# Editing an antibody Fv against a cyanobacterial transcriptional regulator

The target is a transcriptional regulator from Cyanobacteriota, or possibly one domain of it. The site combines helical surface, where hydrophobic side chains sit beside a glutamate, with strands and loops that offer polar side chains and exposed backbone.

Target sequence: MAEFFKVLSEVSRLQIVCALKSGAKNVTEIIEITGLGQANVSKHLKMLTQAGVVSRRQEGVCVYYQIANPFLFELCDLVCNALSIQIEQQSQQFQQLGVMRQPR

Starting Fv: VH: QVQLVQSGAEVKKPGASVKVSCKASGYDVDFYAIHWVRQAPGQGLEWMGRIFLLIDSTKYAPRLQDRVTMTRDTSTSTVYMELSSLRSEDTAVYYCARIEYVYPDYWGQGTTVTVSS VL: DVVMTQSPLSLPVTLGQPASISCKSSQSVEYSRGFNRLNWFQQRPGQSPRRLIYEATERDSGVPDRFSGSGSGTDFTLKISRVEAEDVGVYYCMQYLQEPYTFGQGTRLEIK

Computed backbone of the complex, before any changes:
Amino acid sequence: MAEFFKVLSEVSRLQIVCALKSGAKNVTEIIEITGLGQANVSKHLKMLTQAGVVSRRQEGVCVYYQIANPFLFELCDLVCNALSIQIEQQSQQFQQLGVMRQPR
Amino acid sequence: QVQLVQSGAEVKKPGASVKVSCKASGYDVDFYAIHWVRQAPGQGLEWMGRIFLLIDSTKYAPRLQDRVTMTRDTSTSTVYMELSSLRSEDTAVYYCARIEYVYPDYWGQGTTVTVSS
Amino acid sequence: DVVMTQSPLSLPVTLGQPASISCKSSQSVEYSRGFNRLNWFQQRPGQSPRRLIYEATERDSGVPDRFSGSGSGTDFTLKISRVEAEDVGVYYCMQYLQEPYTFGQGTRLEIK
């Protein structure tokens, strides 16, 4: 239990795992999607690979990474759903505050 | 050492239900699915469904979804597969298994369920 | 459902000779970028199944190197370079790209 949560407790690693939900990607694609620096992405991919969270494969001249454990798809969906609910609740609170406030 | 130990053989009449247990040990059961696969005598393998234990997430084969239920007991690391409205064609060996994308699989010893009048 | 079709269904082989088993899927089982969601299982007489190959080509730990998997998309092959007596059993391909997971019919390997 703790090893998966330790690996996913770092924001950059969680962003990388979320980028991989839609399919296997190389480092360049992960950089583009996450906005993280190349050294940062490479470091975290090494950590994710060592922890068994992602696996990699060479396809032609590119190395592609994928989520290696089907539980991680379920976990990421749960986390994304929880964040979406929180954002929606915060948006509703701001809308309620905006109605009570006299904007001018 | 990873082990999946299943309950013993069952003989049932048509229309009854059967509940097969699968006790998992030797690993952190919450992070892995348990799959159920059955094999009729002299026949091939049929996937029945799977359960993720931590989040209690289930998926069943469409052919069986009206009759199969998979549950867990977190206190004993035990998964149950219940099949209702039994028919003679449900006679099979029922396996629980931990099947992963990249890590080794582990299978229970199988549970023979015989449905006869 | 993705239909998995194996051939041959019966495969008598002389000890020490190669064996080849074909598995074809009704639709692609490629997840992404060369990652194919295809397993090969072996079931020896009276035993539970055991996975030999995952991701179409990757040998599980402890599986002899005489077993190899190849193929992509819809066409897959399991090869045994030199059949040994312990290889007798039934071999199944299984796709795990989408649920329900589905197996081929099985190929019974026998020593002739």

Numbering runs sequentially along each chain and follows no antibody scheme. Every structure and binding outcome here is computed rather than measured.

In the starting model, heavy-chain CDR-H1 lies against the target's N-terminus, CDR-H2 covers target F71 and E74, and CDR-H3 reaches target G52 and the stretch around N69. Light-chain CDR-L1 meets the target's G23–A24 loop and the neighbouring strands. Each candidate is made from the incumbent, the best design so far, and compared with it.

## 1. Heavy-chain Y101R

The predicted verdict on heavy-chain Y101R is that binding worsens. The tyrosine, in CDR-H3, rests against target A68, N69, P70 and F73, where a loop runs into a helix. Arginine keeps A68 and P70 but lets go of N69 and F73, and its charge finds no partner. A long, flexible cation seems a poor match for this uncharged corner. The starting design remains the incumbent.

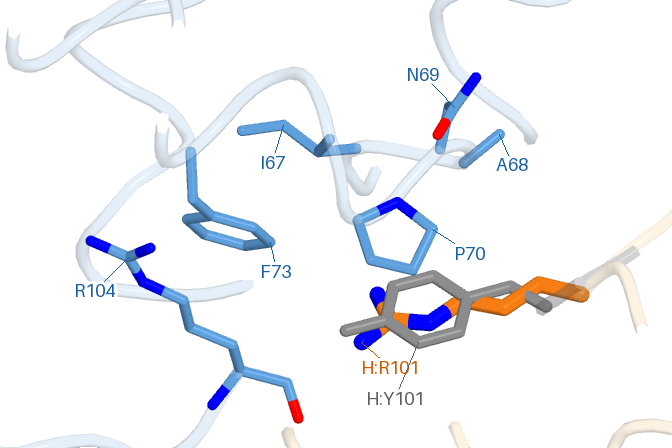
Heavy-chain Y101R, with the old side chain in gray, the new one in orange, and target residues including A68, N69, P70 and F73 in blue. In every panel, a dashed line is a polar contact in that particular model; the text follows the consensus of the predictions, so the two can differ.

## 2. Light-chain Y31R

Against this target, the light-chain Y31R variant is predicted to be a worse binder than the incumbent. This CDR-L1 tyrosine lies on target G23, where the lack of a side chain lets a flat ring approach the backbone. Arginine exchanges that contact for a hydrogen bond to the backbone of target K21. The bond apparently does not repay the lost packing, and the edit is dropped.

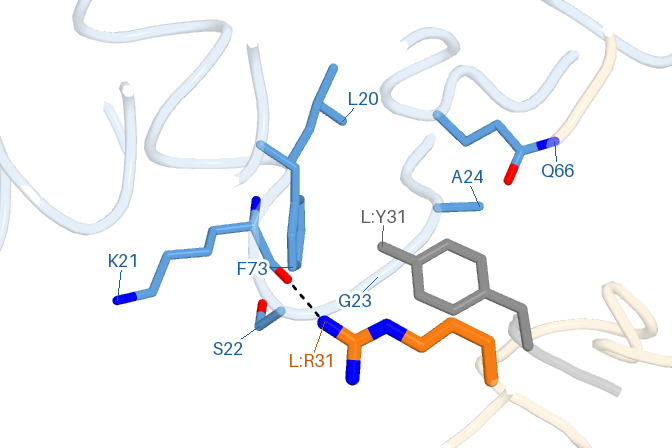
Light-chain Y31R beside target L20 through A24, Q66 and F73.

## 3. Heavy-chain F52I

According to the prediction, heavy-chain F52I makes the Fv worse at holding the target. Isoleucine touches target F71 and E74 just as the CDR-H2 phenylalanine does, so the differences in contacts lie elsewhere. Heavy-chain L54 gains target F5, heavy-chain Y103 gains target A68, and light-chain E58 gains target R57. However, light-chain R33 loses target A24 and its salt bridge to E29, and light-chain F35 loses target R56.

Replacing a flat ring with a branched side chain may reseat the Fv at the expense of CDR-L1. The phenylalanine stays.

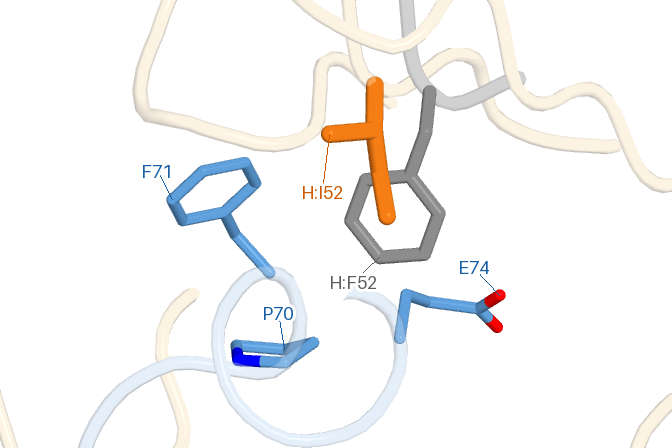
Heavy-chain F52I with target P70, F71 and E74.

## 4. Heavy-chain F52H

In modelled binding, the heavy-chain F52H variant is essentially unchanged. Histidine stays against target F71, though it no longer packs against E74. Set beside the isoleucine result, this suggests that a planar ring next to F71 matters more than hydrophobicity alone. With no clear gain, the edit is not carried forward.

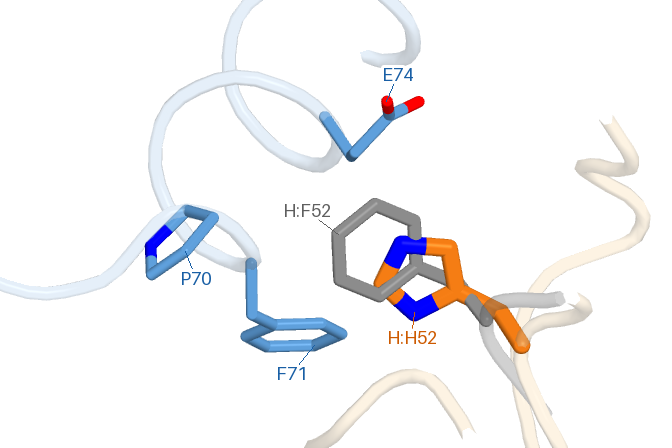
Heavy-chain F52H with target P70, F71 and E74.

## 5. Heavy-chain V29F

The computed verdict on heavy-chain V29F is that binding holds steady. Neither valine nor phenylalanine makes a persistent target contact from this CDR-H1 position. The extra bulk appears to be tolerated without adding anything to the interface, so the incumbent stands.

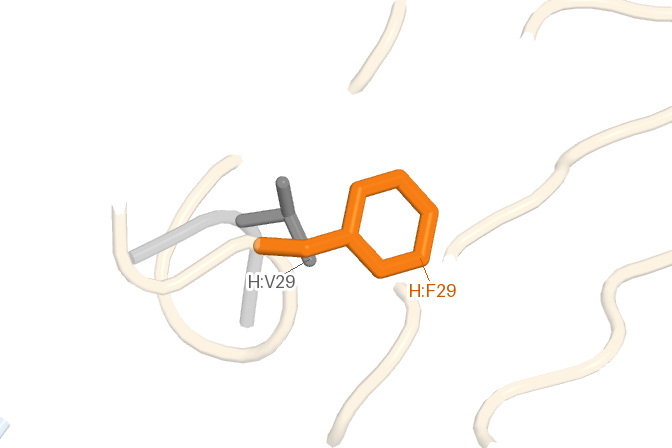
Heavy-chain V29F, with no target residue near enough to be drawn.

## 6. Heavy-chain F52R

The heavy-chain F52R variant is expected to bind the target less well than the incumbent. Where phenylalanine leans on target F71 and E74, arginine lies along P70 and F71 and forms a salt bridge with E74. Meanwhile, heavy-chain Y101 loses its contact with target N69.

Target E74 already pairs with heavy-chain R50 in the incumbent, so another cation may add little while giving up the ring that phenylalanine and histidine share. The edit is discarded.

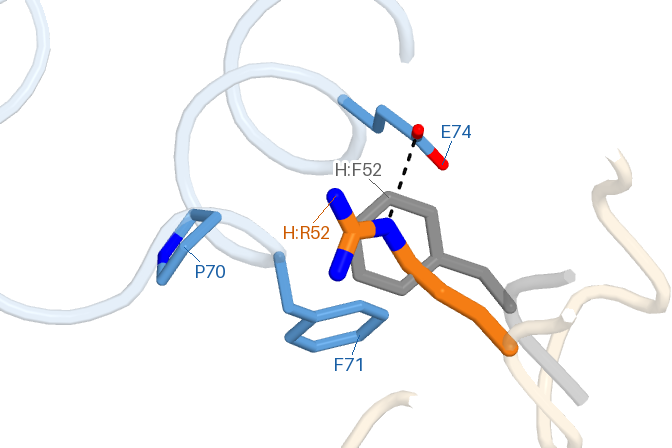
Heavy-chain F52R with target P70, F71 and E74.

## 7. Light-chain Y31A

By the prediction, light-chain Y31A weakens the Fv's hold on the target. Alanine makes no lasting contact in place of the tyrosine's with target G23, and the neighbouring light-chain S32 also stops packing against target G23 and A24. The ring therefore seems to help seat this part of CDR-L1, beyond supplying surface of its own. The tyrosine is kept.

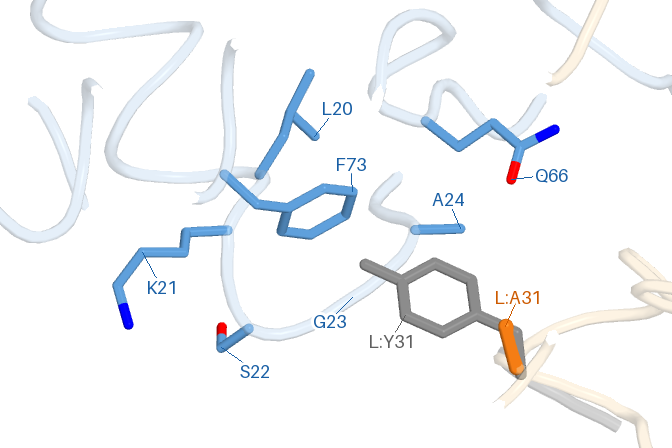
Light-chain Y31A near target G23, A24, Q66 and F73.

## 8. Light-chain Y31L

As for predicted binding, the light-chain Y31L variant is impaired. Leucine preserves the contact with target G23, but further along the loop light-chain R33 loses target A24 and light-chain F35 loses target R56. With arginine, alanine and leucine all falling short, the likeliest reading is that the tyrosine's particular shape positions the loop, although these edits cannot separate its ring from its hydroxyl. The incumbent is unchanged.

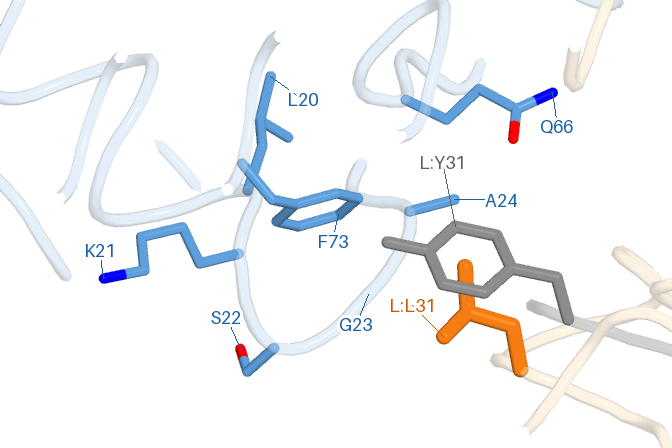
Light-chain Y31L near target G23, A24, Q66 and F73.

## 9. Light-chain S32L

For light-chain S32L, the verdict is a large drop in predicted binding. The serine sits close against target G23 and A24 and hydrogen-bonds to the A24 backbone. With leucine, the model cannot place the complex reliably, so there are no new contacts to interpret. Plausibly, a bulky side chain with no hydroxyl cannot fit where CDR-L1 approaches the target backbone so closely. The serine stays.

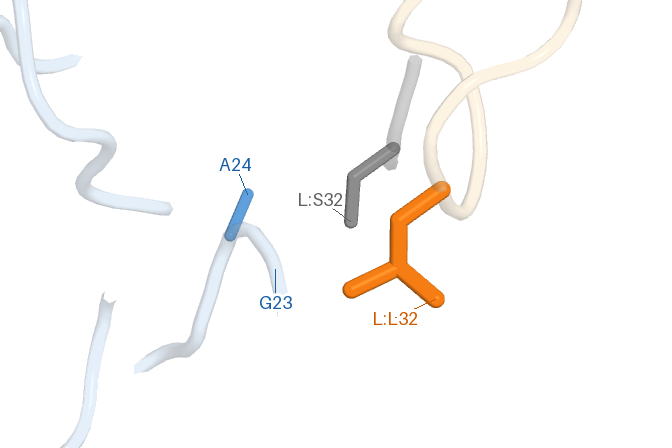
Light-chain S32L with target G23 and A24.

## 10. Light-chain R33Y

Toward this target, the light-chain R33Y variant is modelled as a poorer binder than the incumbent. The CDR-L1 arginine lies against target A24 and Y64 and forms a salt bridge with E29, whereas tyrosine finds no stable contact.

Elsewhere, light-chain Y31 gains a hydrogen bond to the backbone of target L20, and light-chain E58 gains a salt bridge to target R57. These apparently do not make up for the arginine's combination of reach and charge, and the edit is set aside.

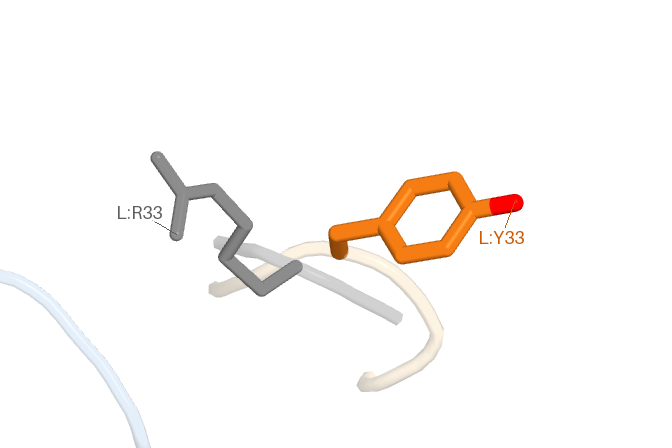
Light-chain R33Y, with the old binder superposed on the new pose and no target residue near enough to be drawn.

## 11. Heavy-chain Y101T

According to the prediction, heavy-chain Y101T makes the Fv better at holding the target. Threonine gives up the tyrosine's contacts with target P70 and F73 but stays against A68. It hydrogen-bonds to the A68 backbone, and to target N69 through both its side chain and its own backbone. A short hydroxyl-bearing residue probably lets CDR-H3 draw close enough to pair with the loop's polar groups, which neither tyrosine nor arginine does.

The neighbouring contacts shift too. Heavy-chain A33 picks up target F71 as heavy-chain F31 and L54 release it. Heavy-chain F52 and L54 both reach target L75, with F52 leaving target E74. Some of the gain may come from this repacking along the helix. The candidate becomes the incumbent.

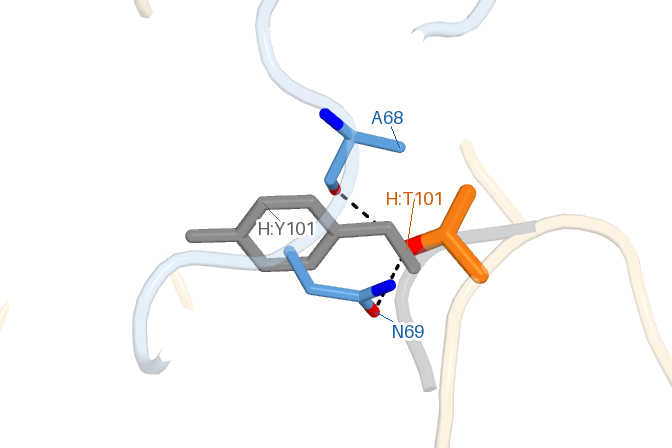
Heavy-chain Y101T with target A68 and N69, the old binder superposed on the new pose.

## 12. Heavy-chain I55Y

In computed binding, the heavy-chain I55Y variant is severely impaired. In the new incumbent, this CDR-H2 isoleucine nestles among target E74, L75 and L78 on the helix. Tyrosine only grazes E74. Heavy-chain A33 also loses target F71, and heavy-chain F52 and L54 lose target L75.

Heavy-chain F31 returns to target F71, heavy-chain V102 meets target G52, and heavy-chain Y103 hydrogen-bonds to the backbone of target A51, but these do not compensate. The long, polar-tipped ring probably dislodges CDR-H2 from the leucine patch. The incumbent keeps its isoleucine.

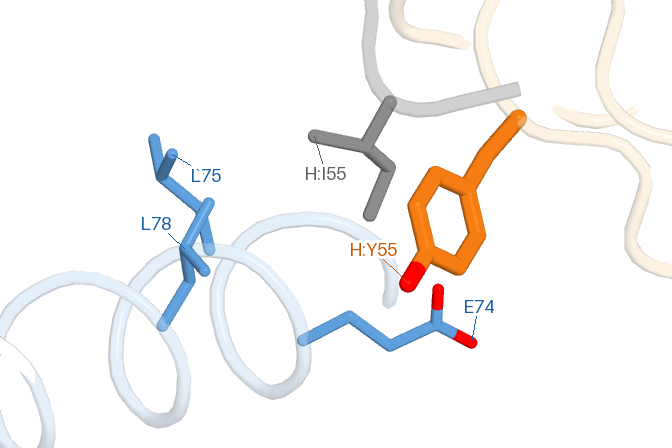
Heavy-chain I55Y with target E74, L75 and L78.

## 13. Heavy-chain L54Y

The predicted verdict on heavy-chain L54Y is weaker binding. Leucine touches target L75, while tyrosine has no consistent partner. Heavy-chain F52 and I55 lose L75 as well, and heavy-chain A33 loses target F71. Heavy-chain F52 moves onto target P70 and E74, and heavy-chain F31 regains target F71.

As at the adjacent position, tyrosine seems to undo the helix packing that came with heavy-chain Y101T, suggesting that the tip of CDR-H2 suits compact aliphatic residues. The edit is not kept.

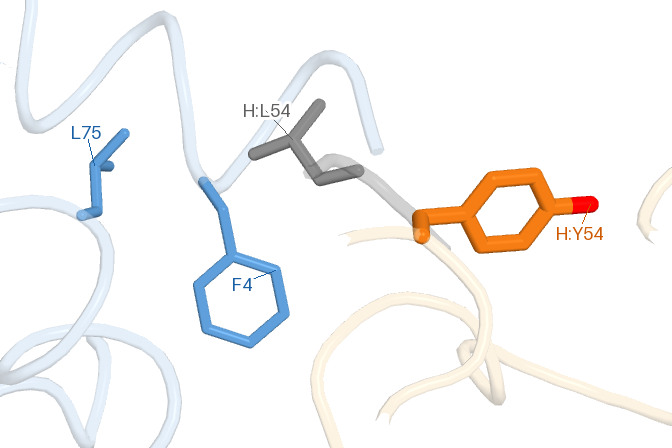
Heavy-chain L54Y with target F4 and L75.

## 14. Light-chain Y101I

The light-chain Y101I variant is predicted to be a worse binder of the target than the incumbent. This tyrosine, in CDR-L3, only brushes target P70, and isoleucine makes no sustained contact. So small a change in contacts does not explain the result. The ring might support the neighbouring loops where the heavy and light chains meet, but that is conjecture. The incumbent stands.

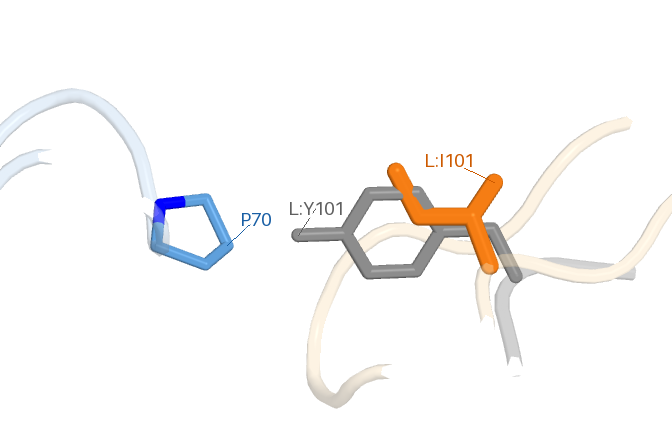
Light-chain Y101I with target P70.

## 15. Heavy-chain Y103F

The prediction has heavy-chain Y103F strengthening the Fv's hold on the target. In the incumbent, this CDR-H3 tyrosine rests on target G52 and hydrogen-bonds to the backbone of Q50. Phenylalanine gives up that bond and covers both target A51 and G52, while heavy-chain V102 also comes onto G52.

Removing the hydroxyl probably frees the ring to settle against these small residues at the end of a helix. An exposed hydrogen bond competes with water and can be worth less than closer packing. This candidate becomes the incumbent.

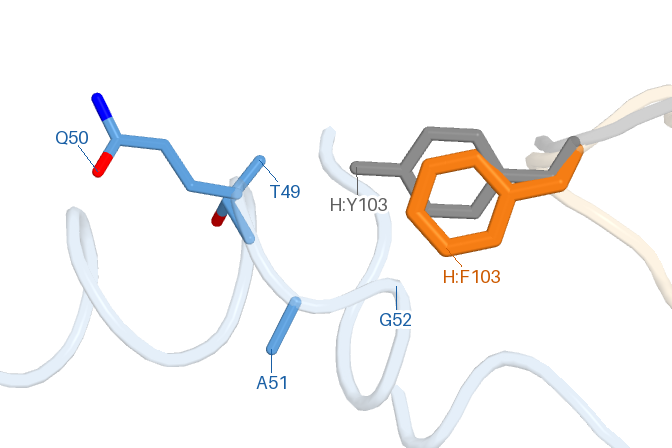
Heavy-chain Y103F with target T49, Q50, A51 and G52.

## The resulting design

The best design overall is heavy-chain Y101T + Y103F, with the light chain unchanged. It is predicted to bind better than the starting Fv, with moderate confidence in the modelled interface.

Final Fv: VH: QVQLVQSGAEVKKPGASVKVSCKASGYDVDFYAIHWVRQAPGQGLEWMGRIFLLIDSTKYAPRLQDRVTMTRDTSTSTVYMELSSLRSEDTAVYYCARIETVFPDYWGQGTTVTVSS VL: DVVMTQSPLSLPVTLGQPASISCKSSQSVEYSRGFNRLNWFQQRPGQSPRRLIYEATERDSGVPDRFSGSGSGTDFTLKISRVEAEDVGVYYCMQYLQEPYTFGQGTRLEIK

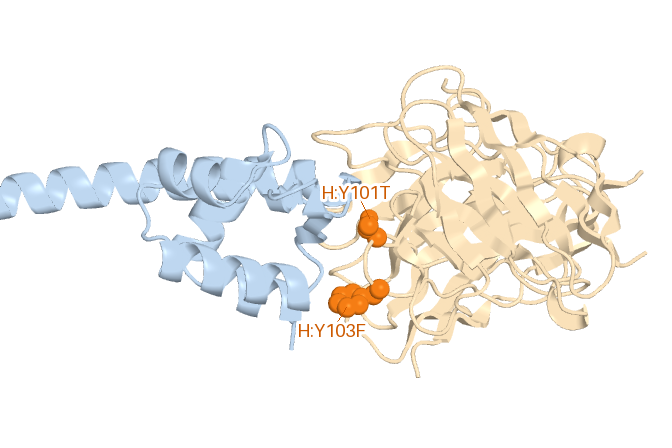
The whole final complex, with the target in pale blue, the binder in pale orange and the side chains of heavy-chain Y101T + Y103F as orange spheres.

## What this target wants from a binder

In CDR-H3, the predictions favor a close fit to the target's loops. Heavy-chain position 101 does best with a small hydrogen-bonding residue, threonine, against target A68 and N69. Heavy-chain position 103 prefers a nonpolar ring over target A51 and G52.

Along the target helix bearing F71, L75 and L78, they favor a flat ring at heavy-chain 52 and aliphatic side chains at heavy-chain 54 and 55. Heavy-chain F31 on target F4 and F5, and heavy-chain S57 bonded to target E74, flank this patch, though no candidate tests them.

In CDR-L1, they favor light-chain Y31 over target G23, a small polar light-chain S32 at the backbone of target A24, and a positive light-chain R33 reaching target E29. Light-chain F35 spreads across the target's strands and light-chain R37 bonds to target Q66, both also untested. Light-chain Y101 is preferred to isoleucine despite its slight contact.

The predictions argue against tyrosine at the tip of CDR-H2, bulk at light-chain 32, and arginine in place of the contacting rings at heavy-chain 52, heavy-chain 101 or light-chain 31. On this surface, a new salt bridge or hydrogen bond is not enough to improve predicted binding unless the surrounding loops also stay well seated.